# Side-chain swaps in a nanobody against a DUF488 protein

The target is a bacterial DUF488 domain-containing protein: MVINTKRWCDPNSPTDGWRILVCRYRPRGLPKKDETWDIWFRQLAPSRELHAKAYGKVTGIPIVWDKYCLQYFKEMNNKNSQNLIAFLAKVIESGENITLLCSSACTDENHCHRQLLKKMIEDKLSEAHRIKDPERFK

The starting nanobody, numbered sequentially, is: EVQLVESGGGLVQPGGSLRLSCTASGMIFLFYLMGWYRQAPGNQRELAATIMFDGATRYADSVKGRFTISRDKNTVYLQMNSLKPEDTAVYYCHLLLLGRRRKNEEYWGQGTQVTVSS

A model of the two together, with the target as the first chain:
């Protein structure tokens, strides 16, 4: 049971499982029949503002990674996004793999919201295990 | 194969309430939409309410505020309050399973009659 991350345009793998697009914007010029994702959760993408800041389009200087992370976590701190993150943890718990797909322009995998989202799903998994059977091992 | 087992429905006076249930047999659902469509005589089948795998709900304008869709595991419930004669219809449970590589599957229940009359 694995949470993979890659760009939507990276090669498919048999172990990808559910391929989930988490971009703000749909890839331009891509016919619907050529879409590489199974589901698009725009709610898990950075806001238009945060996306613009990441590329320096607000001040001319890209937002530093630490501030990006704080803003992304803040943006995901709402009921709808958290419910969806918790649901993705349940998909992993059920024995499925997922692959989080970001933009083709996201060339630095270590500085991408897909890694932050992976961490948030993993945190939900840890929380679920602690709560699920509190009485089994008194 | 998925089967939908519907229950509820019946005859009720205007202003009354009914609760429909629909259980999807034999499956653990991951990515799905499940809900209720209704069809009055002479009309097209129309959405009444739907619930997504993440809990998000959607209602037809004609039932908003009066109907509440909810879920417990593989069972979806439609609580219908303040029923009106125009709610008289056959109510069909509907399941849309989202599949990998867009191999979606659609299932319908047999339908249950709801009649609202004085």
């Amino acid at each position: 049971m694995v949470i993979n991350t890659k760009r939507w345009c990276d090669p498919n793998s048999p172990t990808d499982g559910w391929r989930i697009l988490v971009c703000r914007y749909r890839p331009r010029g891509l016919p619907k029949k050529d879409e590489t994702w199974d589901i698009w959760f725009r709610q898990l993408a950075p806001s238009r503002e945060l996306h613009a800041k990441a590329y320096g389009k607000v001040t001319g200087i890209p937002i530093v990674w630490d501030k990006y992370c704080l803003q992304y976590f803040k943006e995901m701190n709402n009921k709808n996004s958290q419910n969806l993150i918790a649901f993705l943890a349940k998909v992993i718990e059920s024995g499925e793999n997922i692959t989080l797909l970001c933009s083709s322009a996201c060339t630095d995998e270590n500085h991408c919201h897909r890694q932050l989202l992976k961490k948030m799903i993993e945190d939900k998994l840890s929380e679920a295990h602690r709560i699920k059977d509190p009485e089994r091992f008194k | 194969e998925v089967q939908l087992v519907e229950s509820g429905g019946g005859l009720v006076q205007p202003g009354g309430s009914l609760r429909l249930s629909c259980t999807a047999s034999g499956m653990i659902f991951l990515f799905y939409l499940m809900g209720w469509y209704r069809q009055a005589p002479g009309n097209q089948r129309e959405l009444a309410a739907t619930i997504m795998f993440d809990g998000a709900t959607r209602y037809a304008d004609s039932v908003k505020g009066r109907f509440t869709i909810s879920r417990d595991k593989n069972t979806v419930y439609l609580q219908m309050n303040s029923l009106k004669p125009e709610d008289t219809a056959v109510y069909y449970c509907h399941l849309l399973l989202l599949g990998r590589r867009r191999k979606n599957e659609e299932y319908w229940g047999q339908g249950t009659q709801v009649t609202v009359s004085s």

All structures and binding effects here come from calculation, not experiment.

## R101G and R102Q

What happens when two CDR3 arginines become glycine and glutamine?

The pair is predicted to strengthen binding, and this mutant becomes the incumbent, the best design so far. G101 keeps the backbone hydrogen bond to target D38. Q102 trades a salt bridge with target E35 for hydrogen bonds to K32, E35 and the W37 backbone, plus packing on D38. That network may explain the gain, though neither swap is tested alone.

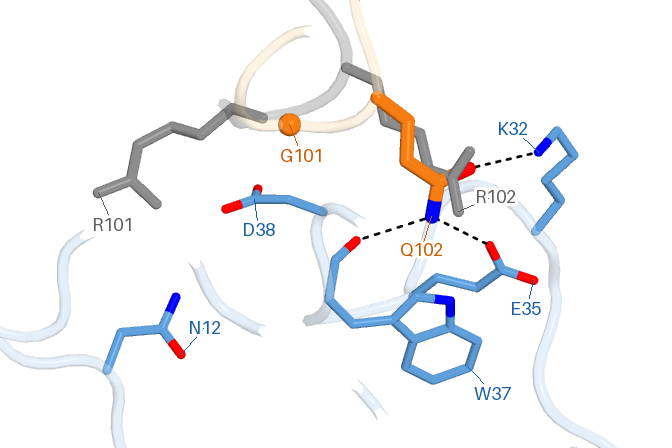
R101G and R102Q, old side chains gray and new orange, with target N12, K32, E35, W37 and D38 in blue. Throughout, dashed lines are the polar contacts of just the one model drawn; the discussion ignores those that don't recur across predictions.

## G99R

How does arginine fare at CDR3 position 99?

The calculation strongly disfavors it. G99 only grazes target W18 and D38, and the mutant has no reliable bound position. The loop may need glycine's small size or flexibility.

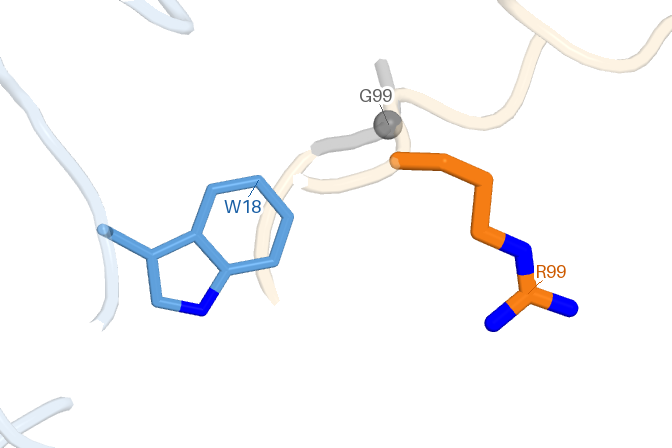
G99R beside target W18.

## F53N, D54P, G99D and G101A

What comes of changing CDR2 and CDR3 together?

These swaps are predicted to be very harmful. Binder F53 lies against target F41, L84 and F87 in the incumbent, whereas the mutant cannot be placed with confidence. Losing that hydrophobic ring or the CDR3 glycines could be responsible.

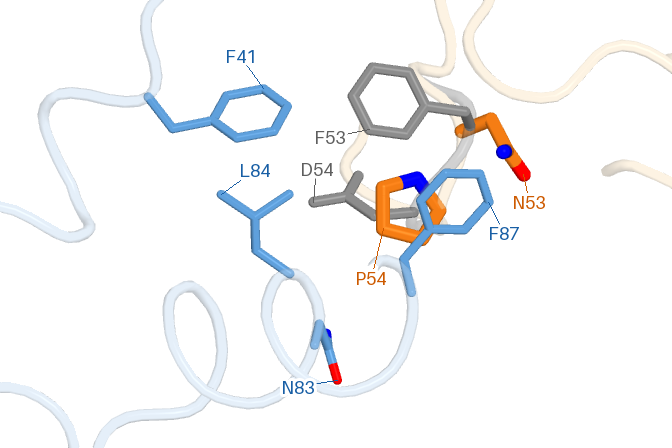
F53N and D54P laid onto the incumbent's pose, with target F41, N83, L84 and F87.

## F53L

What if binder F53 alone becomes leucine?

The modelled interaction gets much weaker, and no convincing complex emerges. In this background, leucine may not reproduce the ring's fit against target F41, L84 and F87.

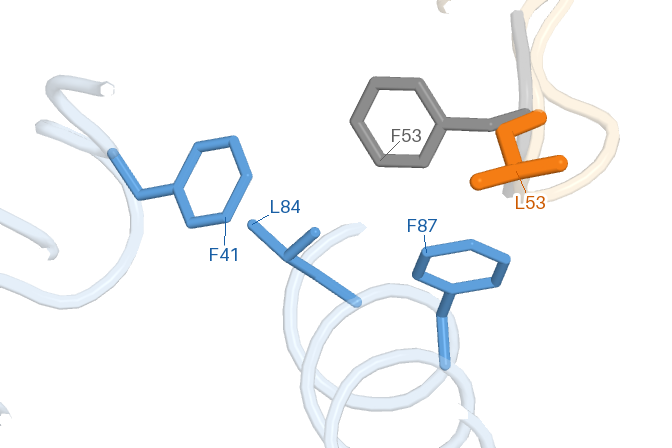
F53L laid onto the incumbent's pose, with target F41, L84 and F87.

## L30F and R100K

How do two conservative swaps, in CDR1 and CDR3, affect the binder?

They are predicted to weaken binding greatly, leaving the pose uncertain. In the incumbent, L30 touches target E96, while R100 packs on target G17, W18 and D38, hydrogen-bonds to the G17 backbone and forms a salt bridge with D38. Lysine keeps the charge but lacks arginine's flat, bond-rich tip; the bulkier F30 may also contribute.

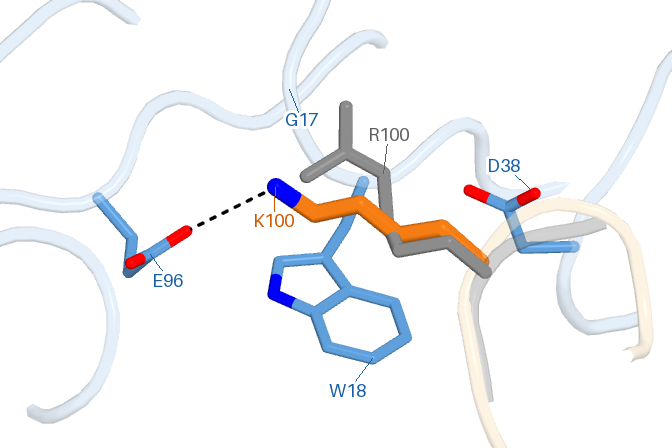
R100K with target G17, W18, D38 and E96.

## L30Y, F31W, D54Y and G99K

What do larger side chains in all three CDRs do?

This mutant is heavily disfavored and has no dependable pose. The incumbent's F31 nestles among target W18, I39, F41, F87, L88 and V91, but the result cannot be pinned on that position. G99K resembles the earlier G99R and might suffice.

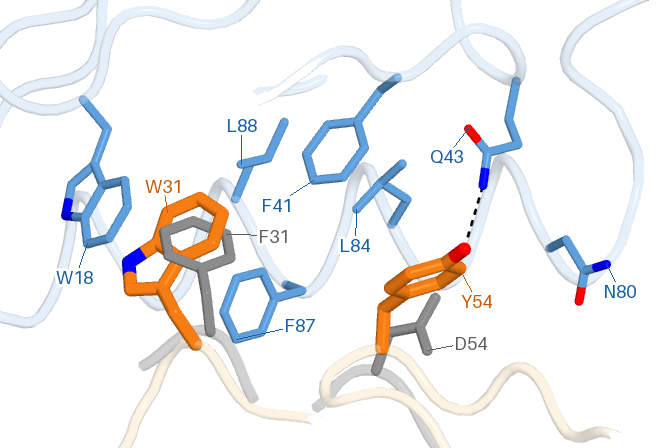
F31W and D54Y with target W18, F41, Q43, N80, L84, F87 and L88.

## F29S, L33D, A56S and L98I

What follows from swapping four CDR residues that have little or no target contact?

The set is predicted to be helpful, and all four enter the incumbent. S29 now packs on target W18 and I98 on target I39, while D33 and S56 make no lasting contact. Binder L30 leaves target E96 for F87 and K90, binder F53 gains I39, and binder F31 loses F41 and L88. The loops seem to settle differently, with no single swap clearly responsible.

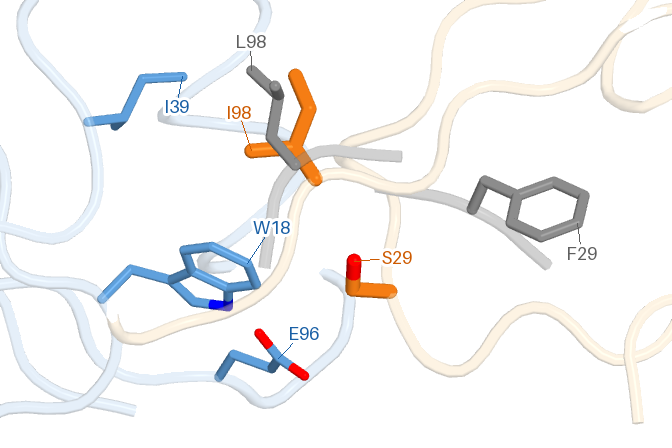
L98I and F29S with target W18, I39 and E96.

## R100N

How does asparagine compare with arginine at binder position 100?

It is predicted to weaken binding sharply. R100 lies along target G17, W18 and D38; N100 instead hydrogen-bonds to W37 and packs on W37 and D38. The nanobody shifts, and its F31 gains target F41 but loses V91. The new bonds apparently cannot replace arginine's long packing surface.

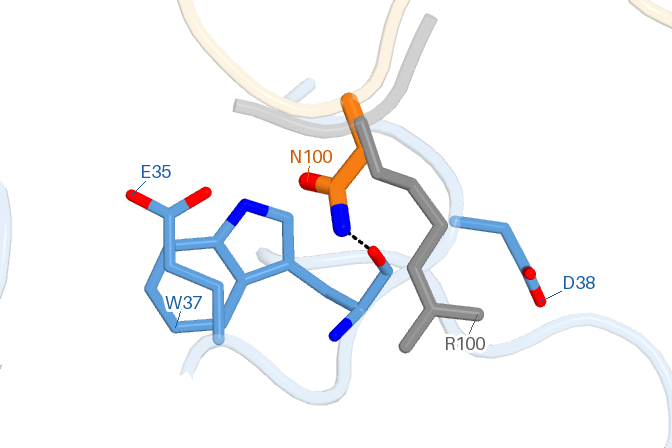
R100N with target E35, W37 and D38, the old binder laid onto the new pose.

## F53L

What does leucine at position 53 do in the current incumbent?

The modelled interaction gets much stronger, and L53 is carried forward. It retains target F41 and F87 and gives up I39, while neighboring binder D54 gains packing on target N80 and a backbone hydrogen bond to N83. The smaller side chain may let CDR2 settle against that helix. This same swap was strongly disfavored before positions 29, 33, 56 and 98 changed, so its effect depends on its background.

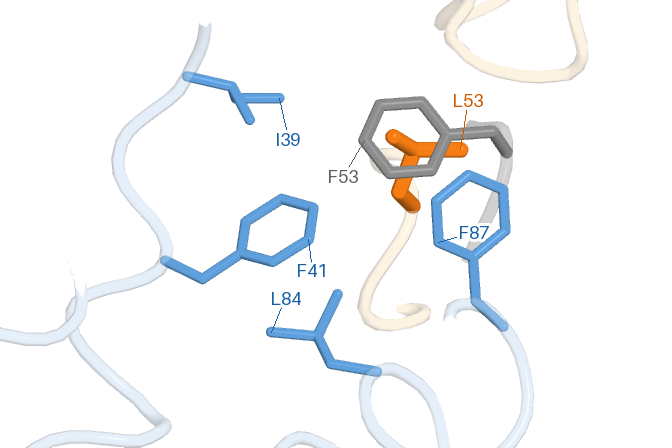
F53L with target I39, F41, L84 and F87.

## I98W and Q102D

What about tryptophan and aspartate in CDR3?

The calculation disfavors the pair. W98 keeps target I39 and adds W18, but D102 loses glutamine's whole network, and binder R100 loses a salt bridge with target E96. Aspartate is shorter, and its charge probably sits poorly near the target's acidic E35 and D38.

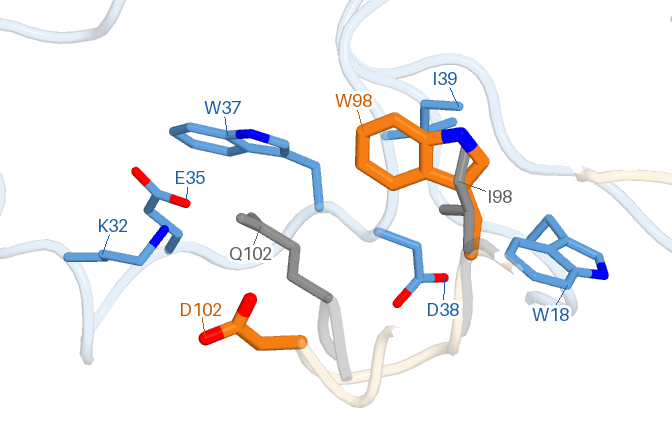
I98W and Q102D with target W18, K32, E35, W37, D38 and I39.

## F31V

What happens when F31 in CDR1 becomes valine?

The swap is predicted to be very harmful. Phenylalanine reaches target W18, I39, F87 and V91, whereas valine holds no steady contact, and binder L30 slips off K90 and V91. Valine is hydrophobic but seems too short for this patch.

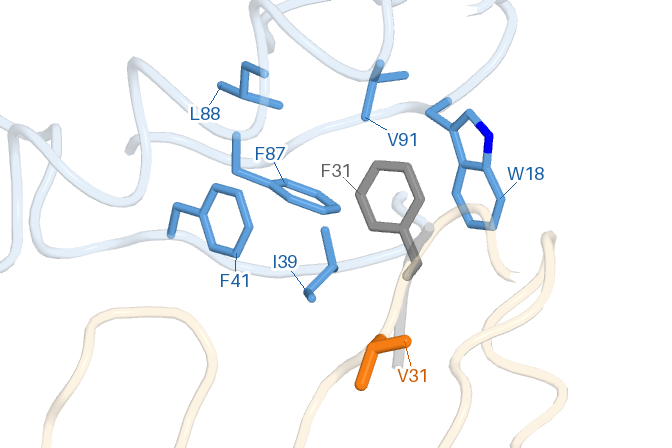
F31V with target W18, I39, F41, F87, L88 and V91.

## G55P and G99Q

How does the binder respond to replacing a glycine in both CDR2 and CDR3?

Its modelled interaction becomes far weaker. P55 meets target N80, but binder D54 loses its hold on N80, N83 and L84. Q99, like glycine, merely brushes target W18 and D38. Proline may distort CDR2, although losing G99 could also matter.

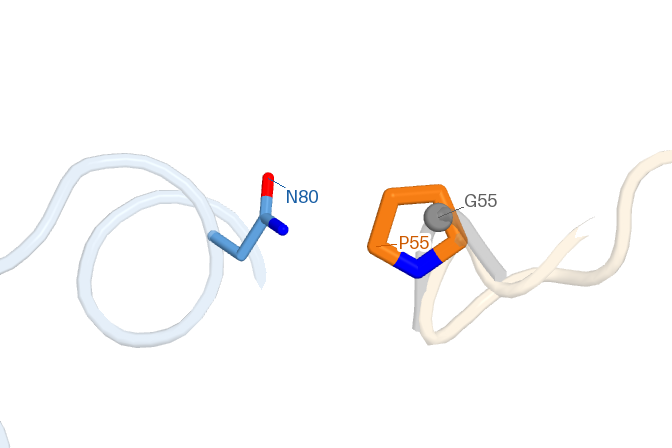
G55P with target N80, the old binder laid onto the new pose.

## G99S and R100I

What do serine and isoleucine do side by side in CDR3?

Together they are strongly disfavored. S99 adds no firm contact. I100 still packs on target W18 and D38 but lacks arginine's contact with G17 and salt bridge with E96. Arginine's reach and charge may both count, though the glycine swap clouds that inference.

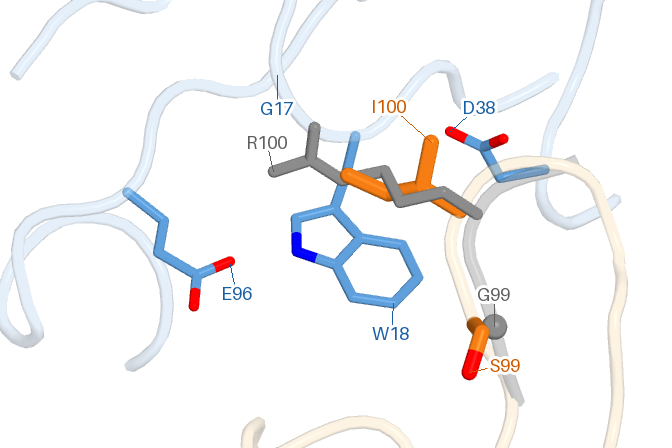
R100I and G99S with target G17, W18, D38 and E96.

## S29N

What if S29 in CDR1 becomes asparagine?

Predicted binding weakens greatly. Serine rests on target W18, while asparagine only skims F87, K90 and S94. Binder L30 loses target F87, K90 and V91, although binder F31 regains F41 and L88. The larger residue appears to reposition CDR1.

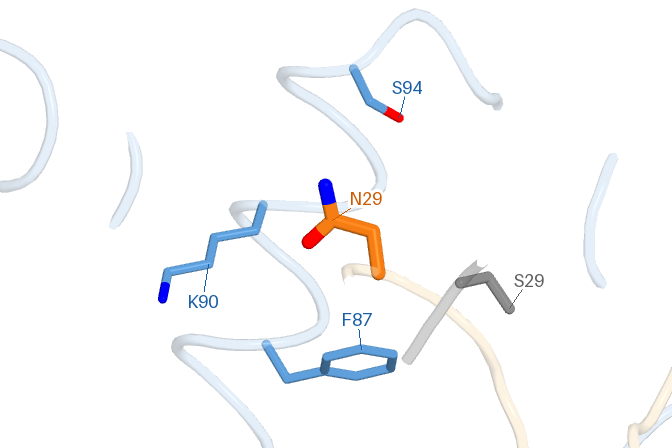
S29N with target F87, K90 and S94, the old binder laid onto the new pose.

## S29D and I98L

How does aspartate at binder position 29 fare alongside a return to L98?

This mutant is predicted to be very harmful to binding. L98 preserves the contact with target I39, but D29 leaves W18 for K90 and S94, and binder L30 loses F87 and K90. The resemblance to S29N suggests, without proving, that position 29 is responsible.

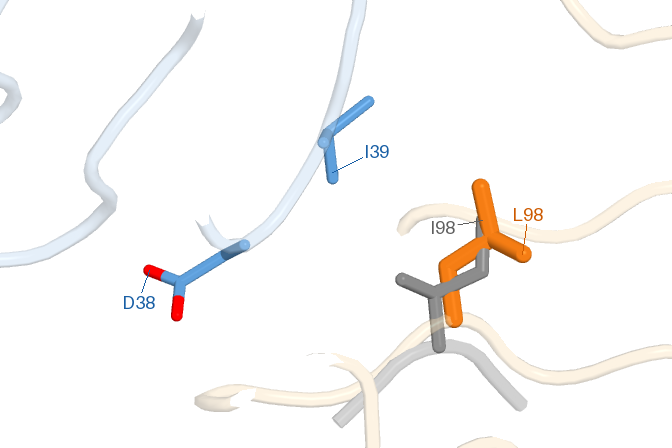
I98L with target D38 and I39.

## F31E, D54S, G99H and R100T

What results from these polar swaps across the CDRs?

The calculation heavily disfavors them and finds no trustworthy pose. Glutamate puts a charge where binder F31 meets hydrophobic target residues, and the binder also gives up D54 at the helix, R100 beside target W18, and G99. Any of these could contribute.

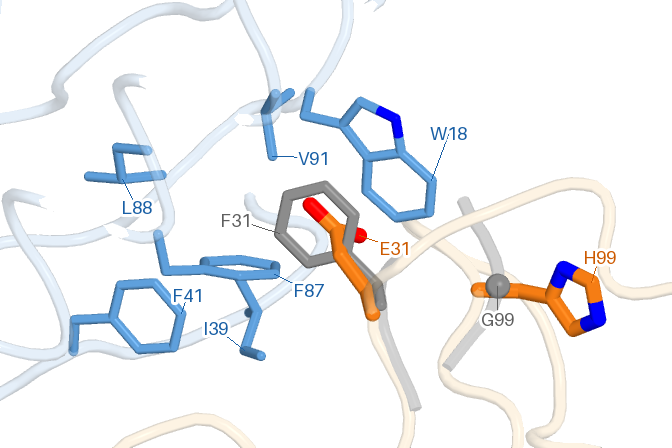
F31E and G99H laid onto the incumbent's pose, with target W18, I39, F41, F87, L88 and V91.

## F31W

What does tryptophan at binder position 31 do by itself?

It is predicted to be harmless, with no clear gain, so the incumbent stays. W31 keeps phenylalanine's partners and adds target I20, F41 and L88. Meanwhile binder S29 loses W18, binder L53 loses F41, and binder R100 loses its salt bridge to E96. Gains and losses plausibly cancel.

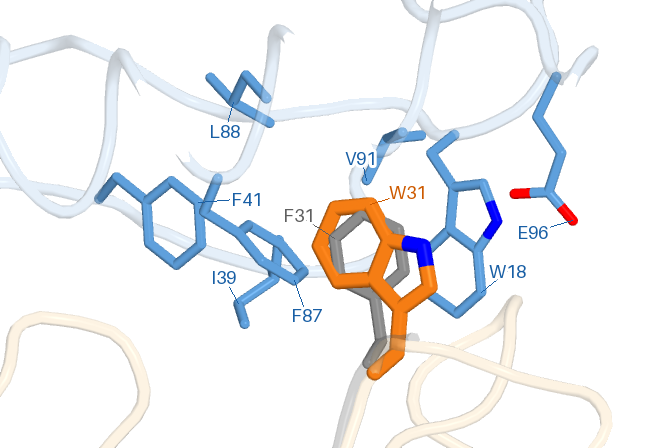
F31W with target W18, I39, F41, F87, L88, V91 and E96.

## What this target wants from a binder

The best design carries F29S, L33D, F53L, A56S, L98I, R101G and Q102 in place of R102. Its interface is confidently modelled, and it is predicted to bind far more strongly than the start.

Its sequence is: EVQLVESGGGLVQPGGSLRLSCTASGMISLFYDMGWYRQAPGNQRELAATIMLDGSTRYADSVKGRFTISRDKNTVYLQMNSLKPEDTAVYYCHLLLIGRGQKNEEYWGQGTQVTVSS

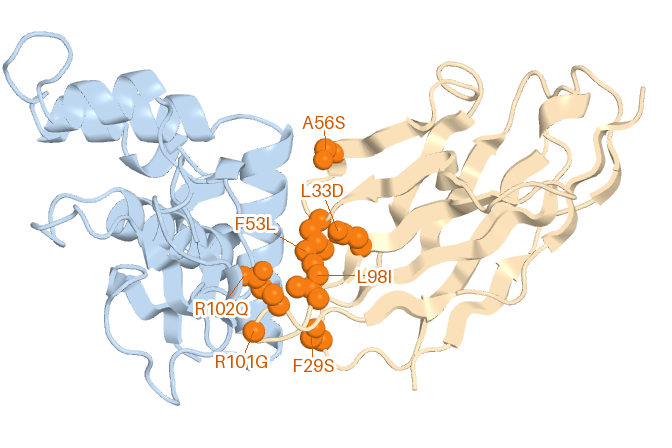
The final complex, target pale blue and binder pale orange, with side chains that differ from the start as orange spheres.

The predictions favor a hydrophobic center built on a large aromatic at binder position 31, phenylalanine or tryptophan, against target W18, I39, F87 and V91. Around it, binder L30 covers target F87, K90 and V91, and binder I98 meets I39. Leucine at binder position 53 suits target F41 and F87, with binder D54 against the helix, but only in the background containing S29, D33, S56 and I98.

At the polar edge, they favor arginine at binder position 100, spanning target G17, W18, D38 and E96. They also favor the binder pair G101 and Q102, whose backbone and neutral amide hydrogen-bond to the target between K32 and D38.

The calculations argue against a small residue at binder position 31, shorter replacements for R100, and asparagine or aspartate in place of S29. Every mutant lacking G99 is strongly disfavored, though only G99R isolates that position. Proline at 55 and aspartate at 102 also look best avoided, on the evidence of combined swaps.